# Designing an antibody against Aliivibrio acyl-CoA synthetase

The starting design is an antibody Fv that sits across two loops and a helix of an acyl-CoA synthetase from Aliivibrio.

Target sequence: MKKNILTLLISASIFVGLPAQAHYATKLEHAKVQGTSYESKDDAYKYGLTKIQELQTLSSYQLNKKLSNNIFDKADSSSLKLTNSYVTVKEFTNAEGDLLYKPTVNISYTFKYRNN

Starting design: VH: QVQLTESGPGLVAPSQSLSITCTVSGFSLTDFSVHWVRQPPGKGLEWLVVIKANDRKRYNSALKSRLSISKDNSKSQVFLKMNSLQTDDTAMYYCARRRSMDYWGQGTTLTVSS VL: DIELTQSPATLSVTPGDSVSLSCRASQSVDAYLHWYQQKSHESPRLLIKYVIIHASGIPSRFSGSGSGTDFTLSINSVETEDFGMYFCQQSEDFPYTFGGGTKLEIK

Backbone model:
């Protein structure tokens, strides 16, 4: 009598019909982009601002290629977004005694990854 | 407000010496470098020399034996001297401020002819 | 000496066209690359410094890009006052050098 086999098939379909729940966590990462040395602090900050504006135009995929180098196998590359960006400027002299300014764009970004 | 003005003799005979003055206003020679650049008629630009705010000097090596540069910070003047002039030194001579040459003078024409 | 090669030698365009001017260095100049405009009987005028930074008063239709050995000056929607000579210049190493220029002329 197939009623018990049908009941077992109904029970098996209950176990098969539910997909595994994916667990995502958020990872915070940092990157730095250095500019060349400039003759003025204003030019160094202008470089930094221009670079931040360029990054803000990029898709999550483009940002992932540029910032993370696809290091994490479980990362969702479409989830990558910038969270904080700011410019620092290092004042220094070279061997010729020129006063110079080197900008660094400091970038924080997040992405999601599967942690199950 | 930033201005540079070149002045020089205009016409010079071959083998003579040139003296050109760049008079600046709107900035201090103790804060910014000044460069000399020349342009032969109908041709491109050739960098000659820089005098830096700290008095260090760098010369185009092709011309170094004939060039000297000095300045008087109190008079806001930079002086270019070039010896042993030849006809191919005929050009417009400019002074310009900073490594990125953000301001240029109007230029002064030097003609080297007998 | 670092040689800068500009191409093309001449660009003939109609006002409203967008153009790109090339400057190629014989060795890396990092970001020490500057662009100048020179109109007939005038001094050179700084447009773009350090590859990307506008000089004071330069319209946004001018932009610079590139790094190392390959650089581009772009003019979006050329205006009649833009016709003239364009030079690139490197300040990475002495002697500083200029490119041979690109003439932008009306078609």
């Amino acid at each position: 009598m197939k009623k018990n086999i049908l009941t077992l098939l109904i029970s098996a379909s209950i176990f098969v019909g539910l997909p595994a729940q994916a667990h995502y966590a958020t990872k915070l990462e940092h990157a730095k982009v250095q500019g060349t040395s400039y003759e003025s602090k204003d030019d160094a900050y202008k470089y930094g601002l221009t670079k931040i504006q360029e990054l803000q135009t990029l898709s999550s995929y483009q940002l992932n290629k540029k910032l993370s180098n696809n290091i994490f196998d479980k990362a969702d590359s479409s989830s990558l977004k910038l969270t904080n960006s700011y410019v620092t400027v290092k004042e220094f002299t070279n061997a010729e005694g020129d006063l110079l300014y080197k900008p660094t764009v400091n970038i924080s970004y997040t992405f999601k990854y599967r942690n199950n | 407000q930033v201005q540079l003005t070149e002045s020089g003799p205009g016409l010079v005979a071959p083998s003579q010496s040139l003296s050109i003055t760049c008079t600046v206003s709107g900035f201090s020679l103790t804060d910014f470098s000044v460069h000399w650049v020349r342009q032969p008629p109908g041709k491109g630009l050739e960098w000659l020399v820089v005098i830096k705010a700290n008095d260090r000097k760098r010369y185009n090596s092709a011309l170094k034996s004939r060039l000297s540069i000095s300045k008087d910070n109190s008079k806001s003047q930079v002086f270019l001297k070039m010896n042993s002039l030849q006809t191919d030194d005929t050009a417009m001579y400019y002074c310009a401020r900073r490594r990125s040459m953000d301001y240029w003078g109007q230029g002064t024409t030097l003609t080297v002819s007998s | 000496d670092i040689e800068l090669t500009q191409s093309p030698a001449t660009l003939s365009v109609t006002p409203g066209d967008s153009v790109s001017l090339s400057c190629r260095a014989s060795q890396s100049v990092d970001a020490y690359l500057h662009w100048y405009q020179q109109k007939s009987h005038e001094s050179p005028r700084l447009l773009i410094k350090y590859v990307i930074i506008h000089a004071s008063g330069i319209p946004s239709r001018f932009s610079g890009s590139g790094s190392g050995t390959d650089f581009t000056l772009s003019i979006n929607s050329v205006e009649t006052e833009d016709f003239g000579m364009y030079f690139c210049q490197q300040s990475e190493d002495f002697p500083y050098t200029f490119g041979g220029g690109t003439k932008l002329e009306i078609k």

H: and L: mark heavy- and light-chain residues, numbered sequentially along each chain, and residues without a prefix belong to the target. All structures and outcomes here are computed predictions, not measurements.

CDR-H2 meets Glu96 in one target loop and Asp98 in the adjoining strand. CDR-H3 meets Glu39 in the other loop, where CDR-L1 touches Thr36 and Ser37. CDR-L2 stretches from Tyr38 to the helix carrying Asp43 and Thr50. Each variant is built on the current lead, the best design so far, and compared with it.

## 1. CDR-H1 and CDR-H2

This variant changes H:Ser33 to Asn, H:Asp55 to Gly and H:Arg56 to Lys. Only the arginine has steady contacts, lying against Glu96 and hydrogen-bonding to the Ala95 and Glu96 backbone. True or false: predicted binding weakens?

False: it is predicted to strengthen, and this becomes the current lead. H:Lys56 keeps the Glu96 contacts, while the other two make no steady ones. Removing a negative charge near an acidic patch may help, but no replacement is isolated.

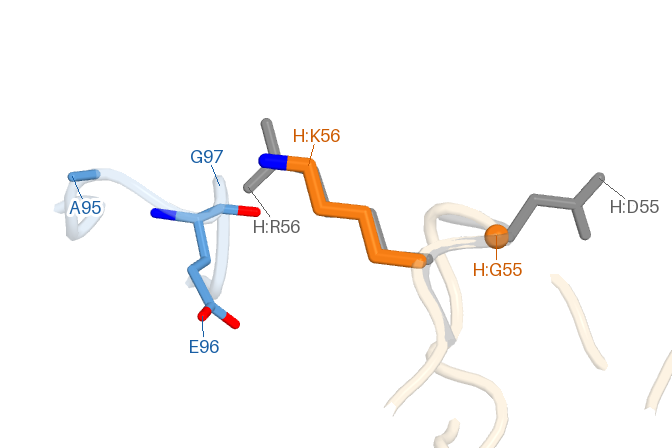
H:Arg56 to Lys and H:Asp55 to Gly beside Ala95, Glu96 and Gly97, with old side chains gray, new ones orange and target residues blue. The close-ups each come from a single predicted structure, whose polar contacts are dashed; the text goes by what most predictions agree on, which may be fewer bonds.

## 2. CDR-H2, CDR-H3 and CDR-L1

The replacements are H:Lys56 to Arg, H:Ser100 to Val and L:Asp30 to Asn. In the lead, the lysine contacts Glu96, the serine hydrogen-bonds to Glu39 through backbone and side chain, and the aspartate hydrogen-bonds to Thr36. Is this a better predicted binder?

No, a poorer one. H:Arg56 matches the lysine's contacts, but L:Asn30 loses Thr36 and H:Val100 keeps only its backbone bond. L:Tyr50 shifts its hydrogen bond from Glu39's side chain to its backbone. A less well-held carboxylate is one plausible cause.

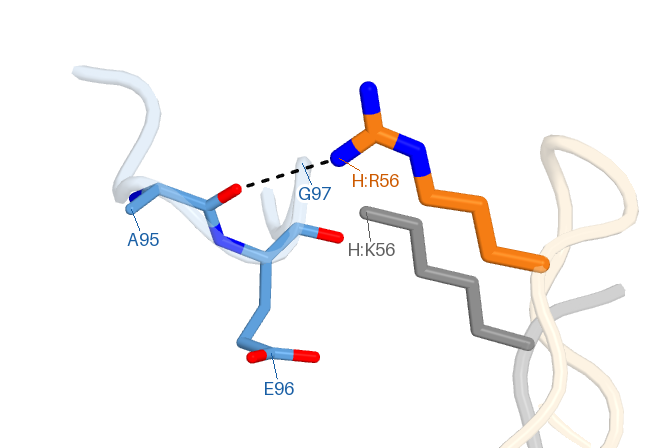
H:Lys56 to Arg beside Ala95, Glu96 and Gly97.

## 3. CDR-H3, CDR-L1 and CDR-L2

Take H:Arg99 to Tyr, L:Asp30 to Glu and L:Tyr50 to Arg. The aspartate bonds to Thr36. The arginine and tyrosine both press against Glu39 and hydrogen-bond to it, the arginine through its backbone. Is the set predicted to enhance affinity, reduce it or leave it alone?

It sharply reduces predicted affinity, and no reliable complex emerges. Changing two of Glu39's partners together may dismantle its pocket.

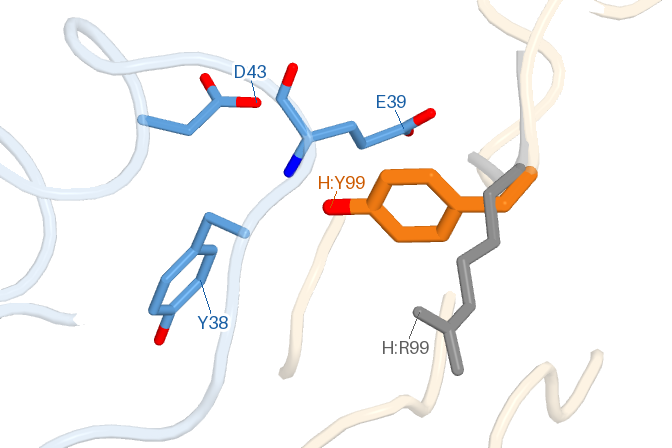
H:Arg99 to Tyr, overlaid on the lead's pose, with Tyr38, Glu39 and Asp43.

## 4. CDR-H2 and CDR-H3

Here the changes are H:Lys56 to Phe, beside Glu96, and H:Arg99 to Gln and H:Ser100 to Leu, both bonded to Glu39. Does the modelled complex tighten or loosen?

It loosens. H:Phe56 rests on Glu96 without a hydrogen bond, and H:Gln99 keeps the Glu39 contacts while adding a bond to Asp98. H:Leu100 only grazes Glu39, L:Tyr50 again shifts to that residue's backbone, and L:Asp30 releases Thr36. Losing the small hydroxyl beside Glu39 probably contributes.

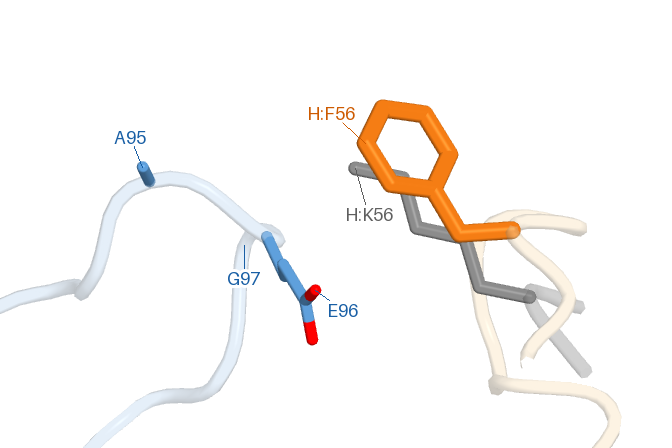
H:Lys56 to Phe beside Ala95, Glu96 and Gly97.

## 5. CDR-L2 and its framework

This variant combines L:Lys49 to Phe, L:Tyr50 to Asn and L:Ile53 to Arg. The framework lysine forms a salt bridge with Asp43, the tyrosine covers Tyr38 and Glu39, and the isoleucine lies against Tyr38, Asp43 and Lys46. Is predicted binding lower or higher?

Much lower, with no dependable placement. Phenylalanine cannot pair with Asp43, asparagine offers less packing surface, and arginine brings positive charge near Lys46. Any of these could matter.

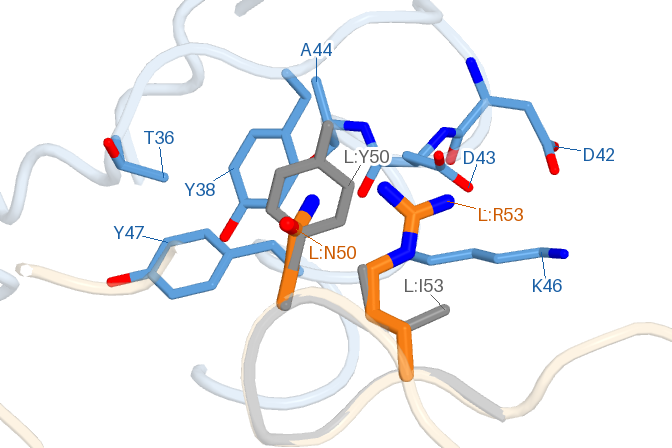
L:Ile53 to Arg and L:Tyr50 to Asn, overlaid on the lead's pose, near Tyr38, Asp43, Lys46 and Tyr47.

## 6. CDR-H3 and CDR-L1

Consider H:Ser100 to Asn, L:Ala31 to His and L:Tyr32 to Thr. The serine holds Glu39, both light-chain residues touch Thr36, and the tyrosine hydrogen-bonds to Thr36 and the Ser37 backbone. True or false: predicted binding weakens?

True. L:His31 still touches Thr36, L:Thr32 still bonds to it, and H:Arg99 picks up the Ser37 backbone. But H:Asn100 merely brushes Glu39 and Asp43, and L:Tyr50 shows the same shift, suggesting that polarity alone cannot substitute for serine's fit.

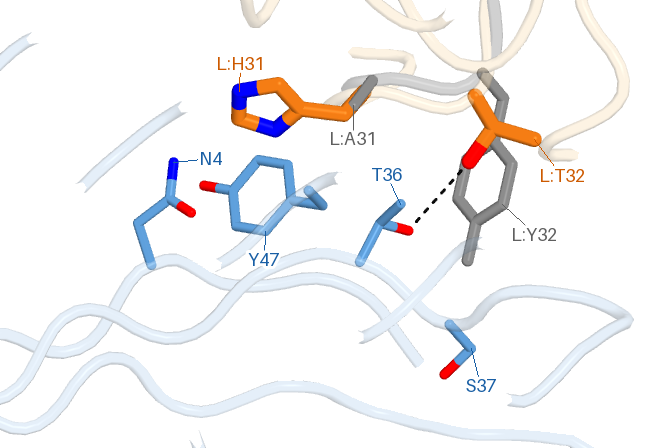
L:Tyr32 to Thr and L:Ala31 to His near Thr36, Ser37 and Tyr47.

## 7. CDR-H2, CDR-L1 and CDR-L2

The replacements are H:Asn54 to Thr, L:Asp30 to Asn and L:Ile52 to Thr. The old residues respectively bond to the Glu96 backbone, bond to Thr36 and lean on Thr50. Does the model make this a better binder than the lead?

No, it is predicted to be poorer. All three contacts disappear, as does L:Tyr32's packing against Thr36, and H:Thr54 just skims Gly97. Several uncompensated losses may add up.

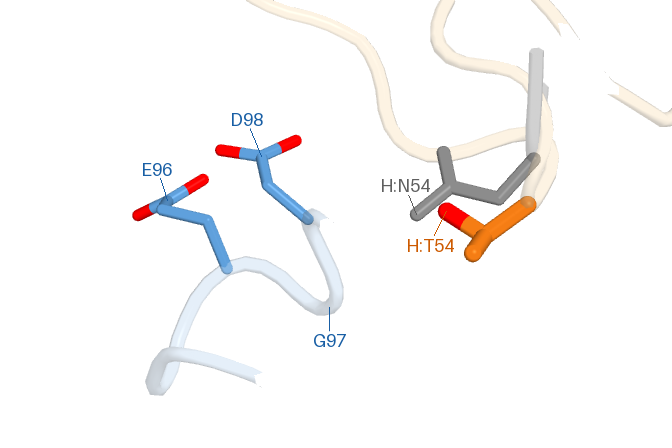
H:Asn54 to Thr beside Glu96, Gly97 and Asp98.

## 8. CDR-H2 and CDR-L1

This set is H:Arg58 to Tyr, L:Asp30 to Ser and L:Ala31 to Glu. The arginine forms a salt bridge with Glu96, and the other two contact Thr36. Would you class its predicted effect as affinity-enhancing, reducing or neutral?

Strongly reducing: the model cannot place the antibody with confidence. Losing a charged partner for Glu96 is a likely cause, though glutamate may also fit poorly in alanine's place.

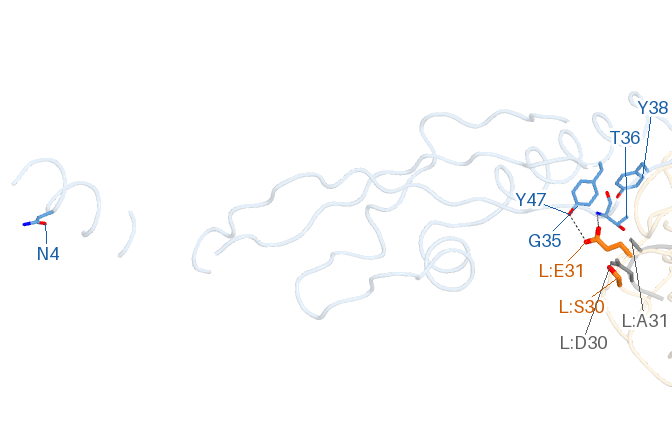
L:Ala31 to Glu and L:Asp30 to Ser near Gly35, Thr36, Tyr38 and Tyr47.

## 9. CDR-H3

The only replacement is H:Ser100 to Arg, at the residue that bonds twice to Glu39. Does it tighten or loosen the computed complex?

It loosens it greatly, leaving no trustworthy pose. A positive charge looks attractive beside Glu39 and Asp43, but arginine is probably too long for a spot that suits serine.

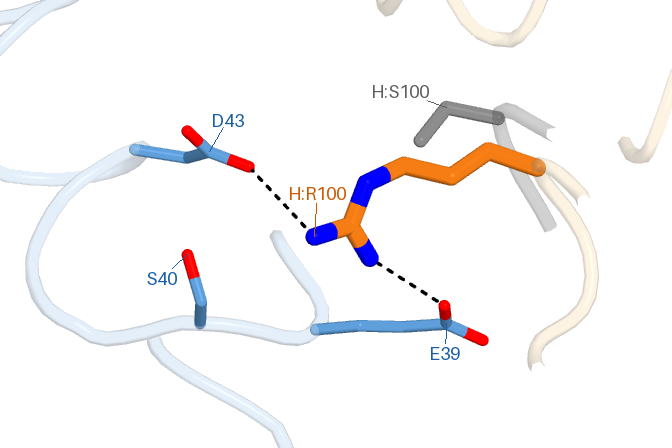
H:Ser100 to Arg beside Glu39, Ser40 and Asp43.

## 10. CDR-H3 and CDR-L2

Three residues that hydrogen-bond to Glu39 change together: H:Arg99 to Trp, H:Ser100 to Gly and L:Tyr50 to Val. Does predicted binding rise or fall?

It falls steeply, and the binding mode becomes uncertain. Two hydroxyls and a positive charge are removed, which plausibly leaves the carboxylate short of partners.

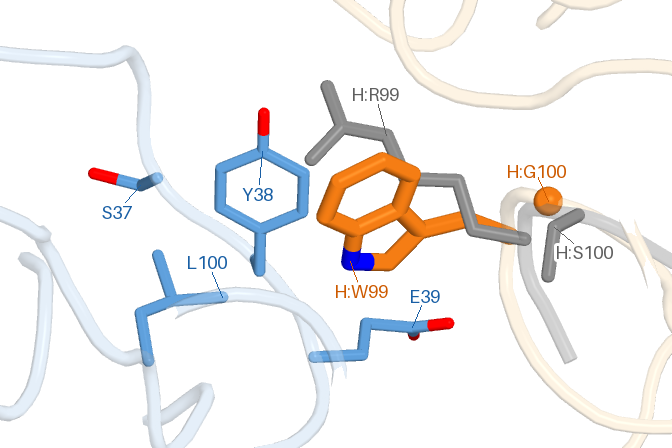
H:Arg99 to Trp and H:Ser100 to Gly near Ser37, Tyr38, Glu39 and Leu100.

## 11. CDR-H3 and CDR-L2

This variant changes H:Arg99 to Gly and H:Ser100 to Lys, both at Glu39, plus L:Ile53 to Trp, which sits against Tyr38 and the helix. True or false: predicted binding weakens?

True, by a large margin, with no convincing complex. H:Lys100 may crowd the site as arginine seems to, although the flexible glycine and bulky tryptophan could share the blame.

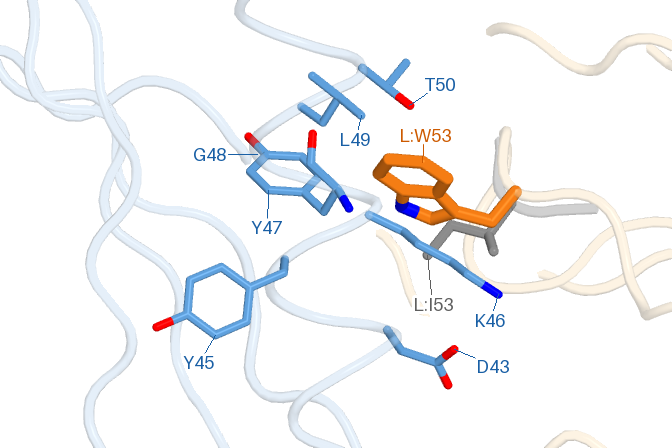
L:Ile53 to Trp, overlaid on the lead's pose, near Asp43, Lys46, Tyr47 and Thr50.

## 12. CDR-H2

The single replacement H:Lys52 to Tyr alters a residue that forms salt bridges with both Glu96 and Asp98. Is the result a better predicted binder?

No, a far poorer one, without a settled pose. A neutral ring cannot balance two carboxylates, so the lysine's charge probably anchors this patch.

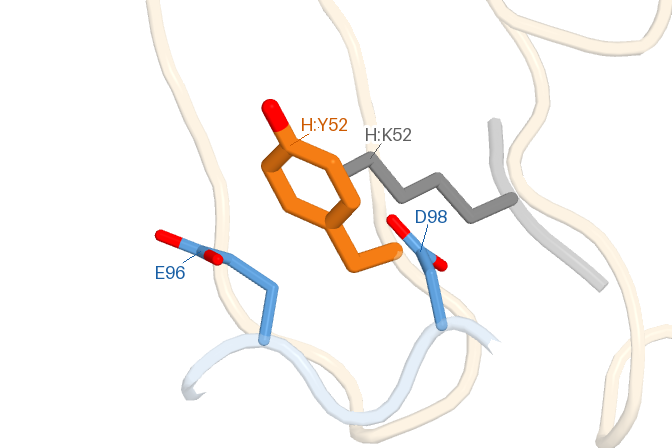
H:Lys52 to Tyr beside Glu96 and Asp98.

## 13. CDR-H1, CDR-L1 and CDR-L2

Take H:Asn33 to Ser, L:Tyr32 to Ala and L:Ile52 to Leu. The asparagine has no steady contact, the tyrosine bonds to Thr36 and Ser37, and the isoleucine touches Thr50. Is predicted affinity enhanced, reduced or unchanged?

Reduced. L:Leu52 keeps Thr50 and H:Ser33 makes no lasting contact, while L:Ala32 loses its contacts and L:Asp30 releases Thr36. The heavy chain gains bonds to the backbone of Ala95, Ser37 and Glu39, but these may not offset leaving position 32 without a polar group.

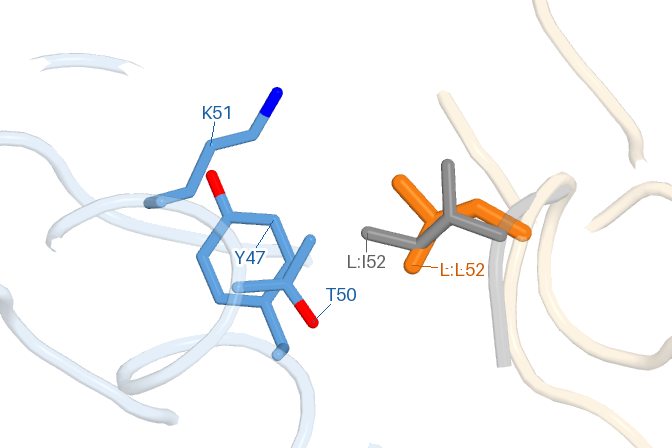
L:Ile52 to Leu near Tyr47, Thr50 and Lys51.

## 14. CDR-L1

Here L:Tyr32 to Asn stands alone, replacing the ring that lies on Thr36 and bonds to Thr36 and Ser37. Does the modelled complex tighten or loosen?

It tightens, and this becomes the current lead. L:Asn32 only lightly touches those residues, but H:Asn33 gains a hydrogen bond to Asp98 and H:Arg99 one to the Ser37 backbone. H:Lys56 loses its Glu96 bond, and H:Arg98 its salt bridge to Glu39. A smaller polar residue may let the antibody settle differently, though the contacts alone do not explain the gain.

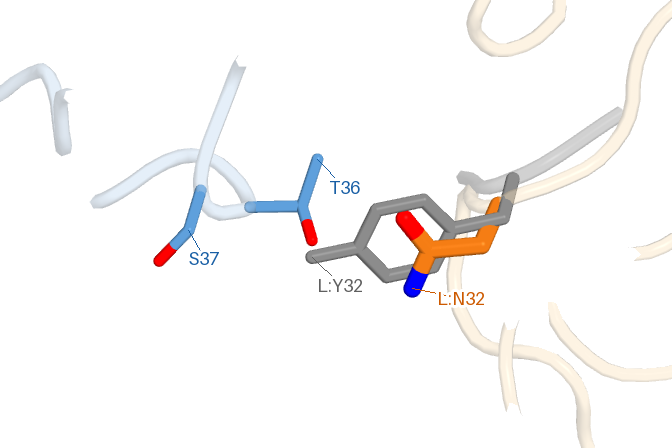
L:Tyr32 to Asn beside Thr36 and Ser37.

## 15. CDR-H2 and CDR-L2

The replacements are H:Asn54 to Ser, H:Lys56 to Tyr and L:Ile52 to Gln. In the current lead, the first two hardly reach Glu96, while the isoleucine rests on Thr50. Is predicted binding lower or higher?

Higher, so all three are carried forward. H:Ser54 hydrogen-bonds to the Glu96 backbone, H:Tyr56 lies against Glu96, and L:Gln52 keeps Thr50. L:Asp30 and L:Ala31 loosen from Thr36. A closer fit around Glu96 may outweigh that, but the credit belongs to the set.

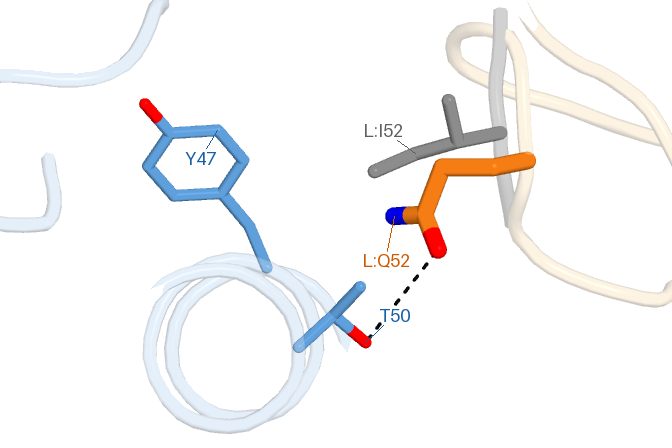
L:Ile52 to Gln near Tyr47 and Thr50.

## 16. CDR-H2 and CDR-L1

This variant combines H:Lys52 to Ser, L:Asp30 to Ser and L:Asn32 to Lys. The lysine bridges Glu96 and Asp98, the aspartate grazes Thr36, and the asparagine now hydrogen-bonds to Thr36. True or false: predicted binding weakens?

True, and markedly, with no reliable docking. As with tyrosine at H:52, the missing positive charge is a likely cause, though the light-chain replacements may contribute.

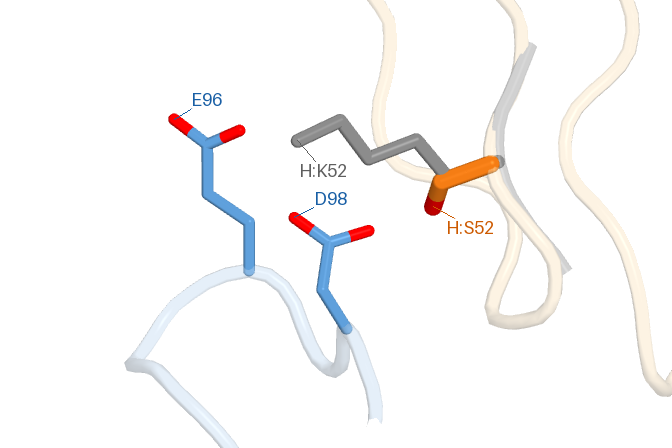
H:Lys52 to Ser, overlaid on the lead's pose, with Glu96 and Asp98.

## What this target wants

The best design is variant 15, predicted to bind far better than the start, with moderate confidence in its interface. It carries H:Asn33, H:Ser54, H:Gly55, H:Tyr56, L:Asn32 and L:Gln52.

Final design: VH: QVQLTESGPGLVAPSQSLSITCTVSGFSLTDFNVHWVRQPPGKGLEWLVVIKASGYKRYNSALKSRLSISKDNSKSQVFLKMNSLQTDDTAMYYCARRRSMDYWGQGTTLTVSS VL: DIELTQSPATLSVTPGDSVSLSCRASQSVDANLHWYQQKSHESPRLLIKYVQIHASGIPSRFSGSGSGTDFTLSINSVETEDFGMYFCQQSEDFPYTFGGGTKLEIK

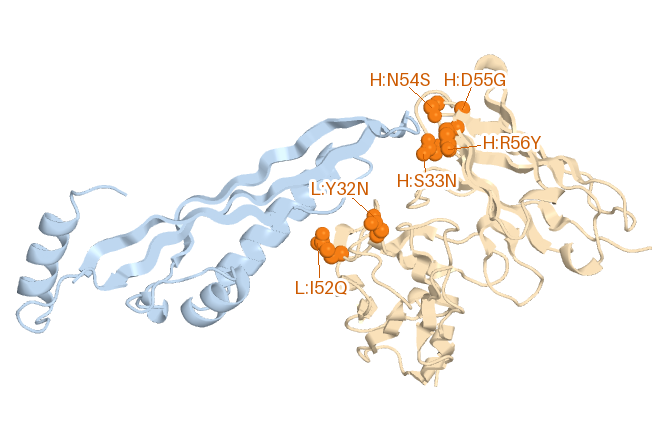
The final complex, with the target pale blue, the binder pale orange and side chains that differ from the start as orange spheres.

The predictions favor well-placed positive charges facing the target's acidic residues: H:Lys52 between Glu96 and Asp98, H:Arg58 at Glu96, and L:Lys49 at Asp43. Only H:Lys52 is tested alone. Around Glu39, they favor the small hydroxyl of H:Ser100, flanked by H:Arg99 and L:Tyr50, with L:Ile53 lying against the neighbouring helix.

The gains come around this core. Compact, polar asparagine at L:32 is favored over tyrosine. The best combination also has H:Ser54 and H:Tyr56 against Glu96, H:Asn33 bonded to Asp98, and a side chain at L:52 that reaches Thr50.

The predictions argue against neutralising H:Lys52, enlarging H:Ser100 even to add a complementary charge, or changing several of Glu39's partners at once.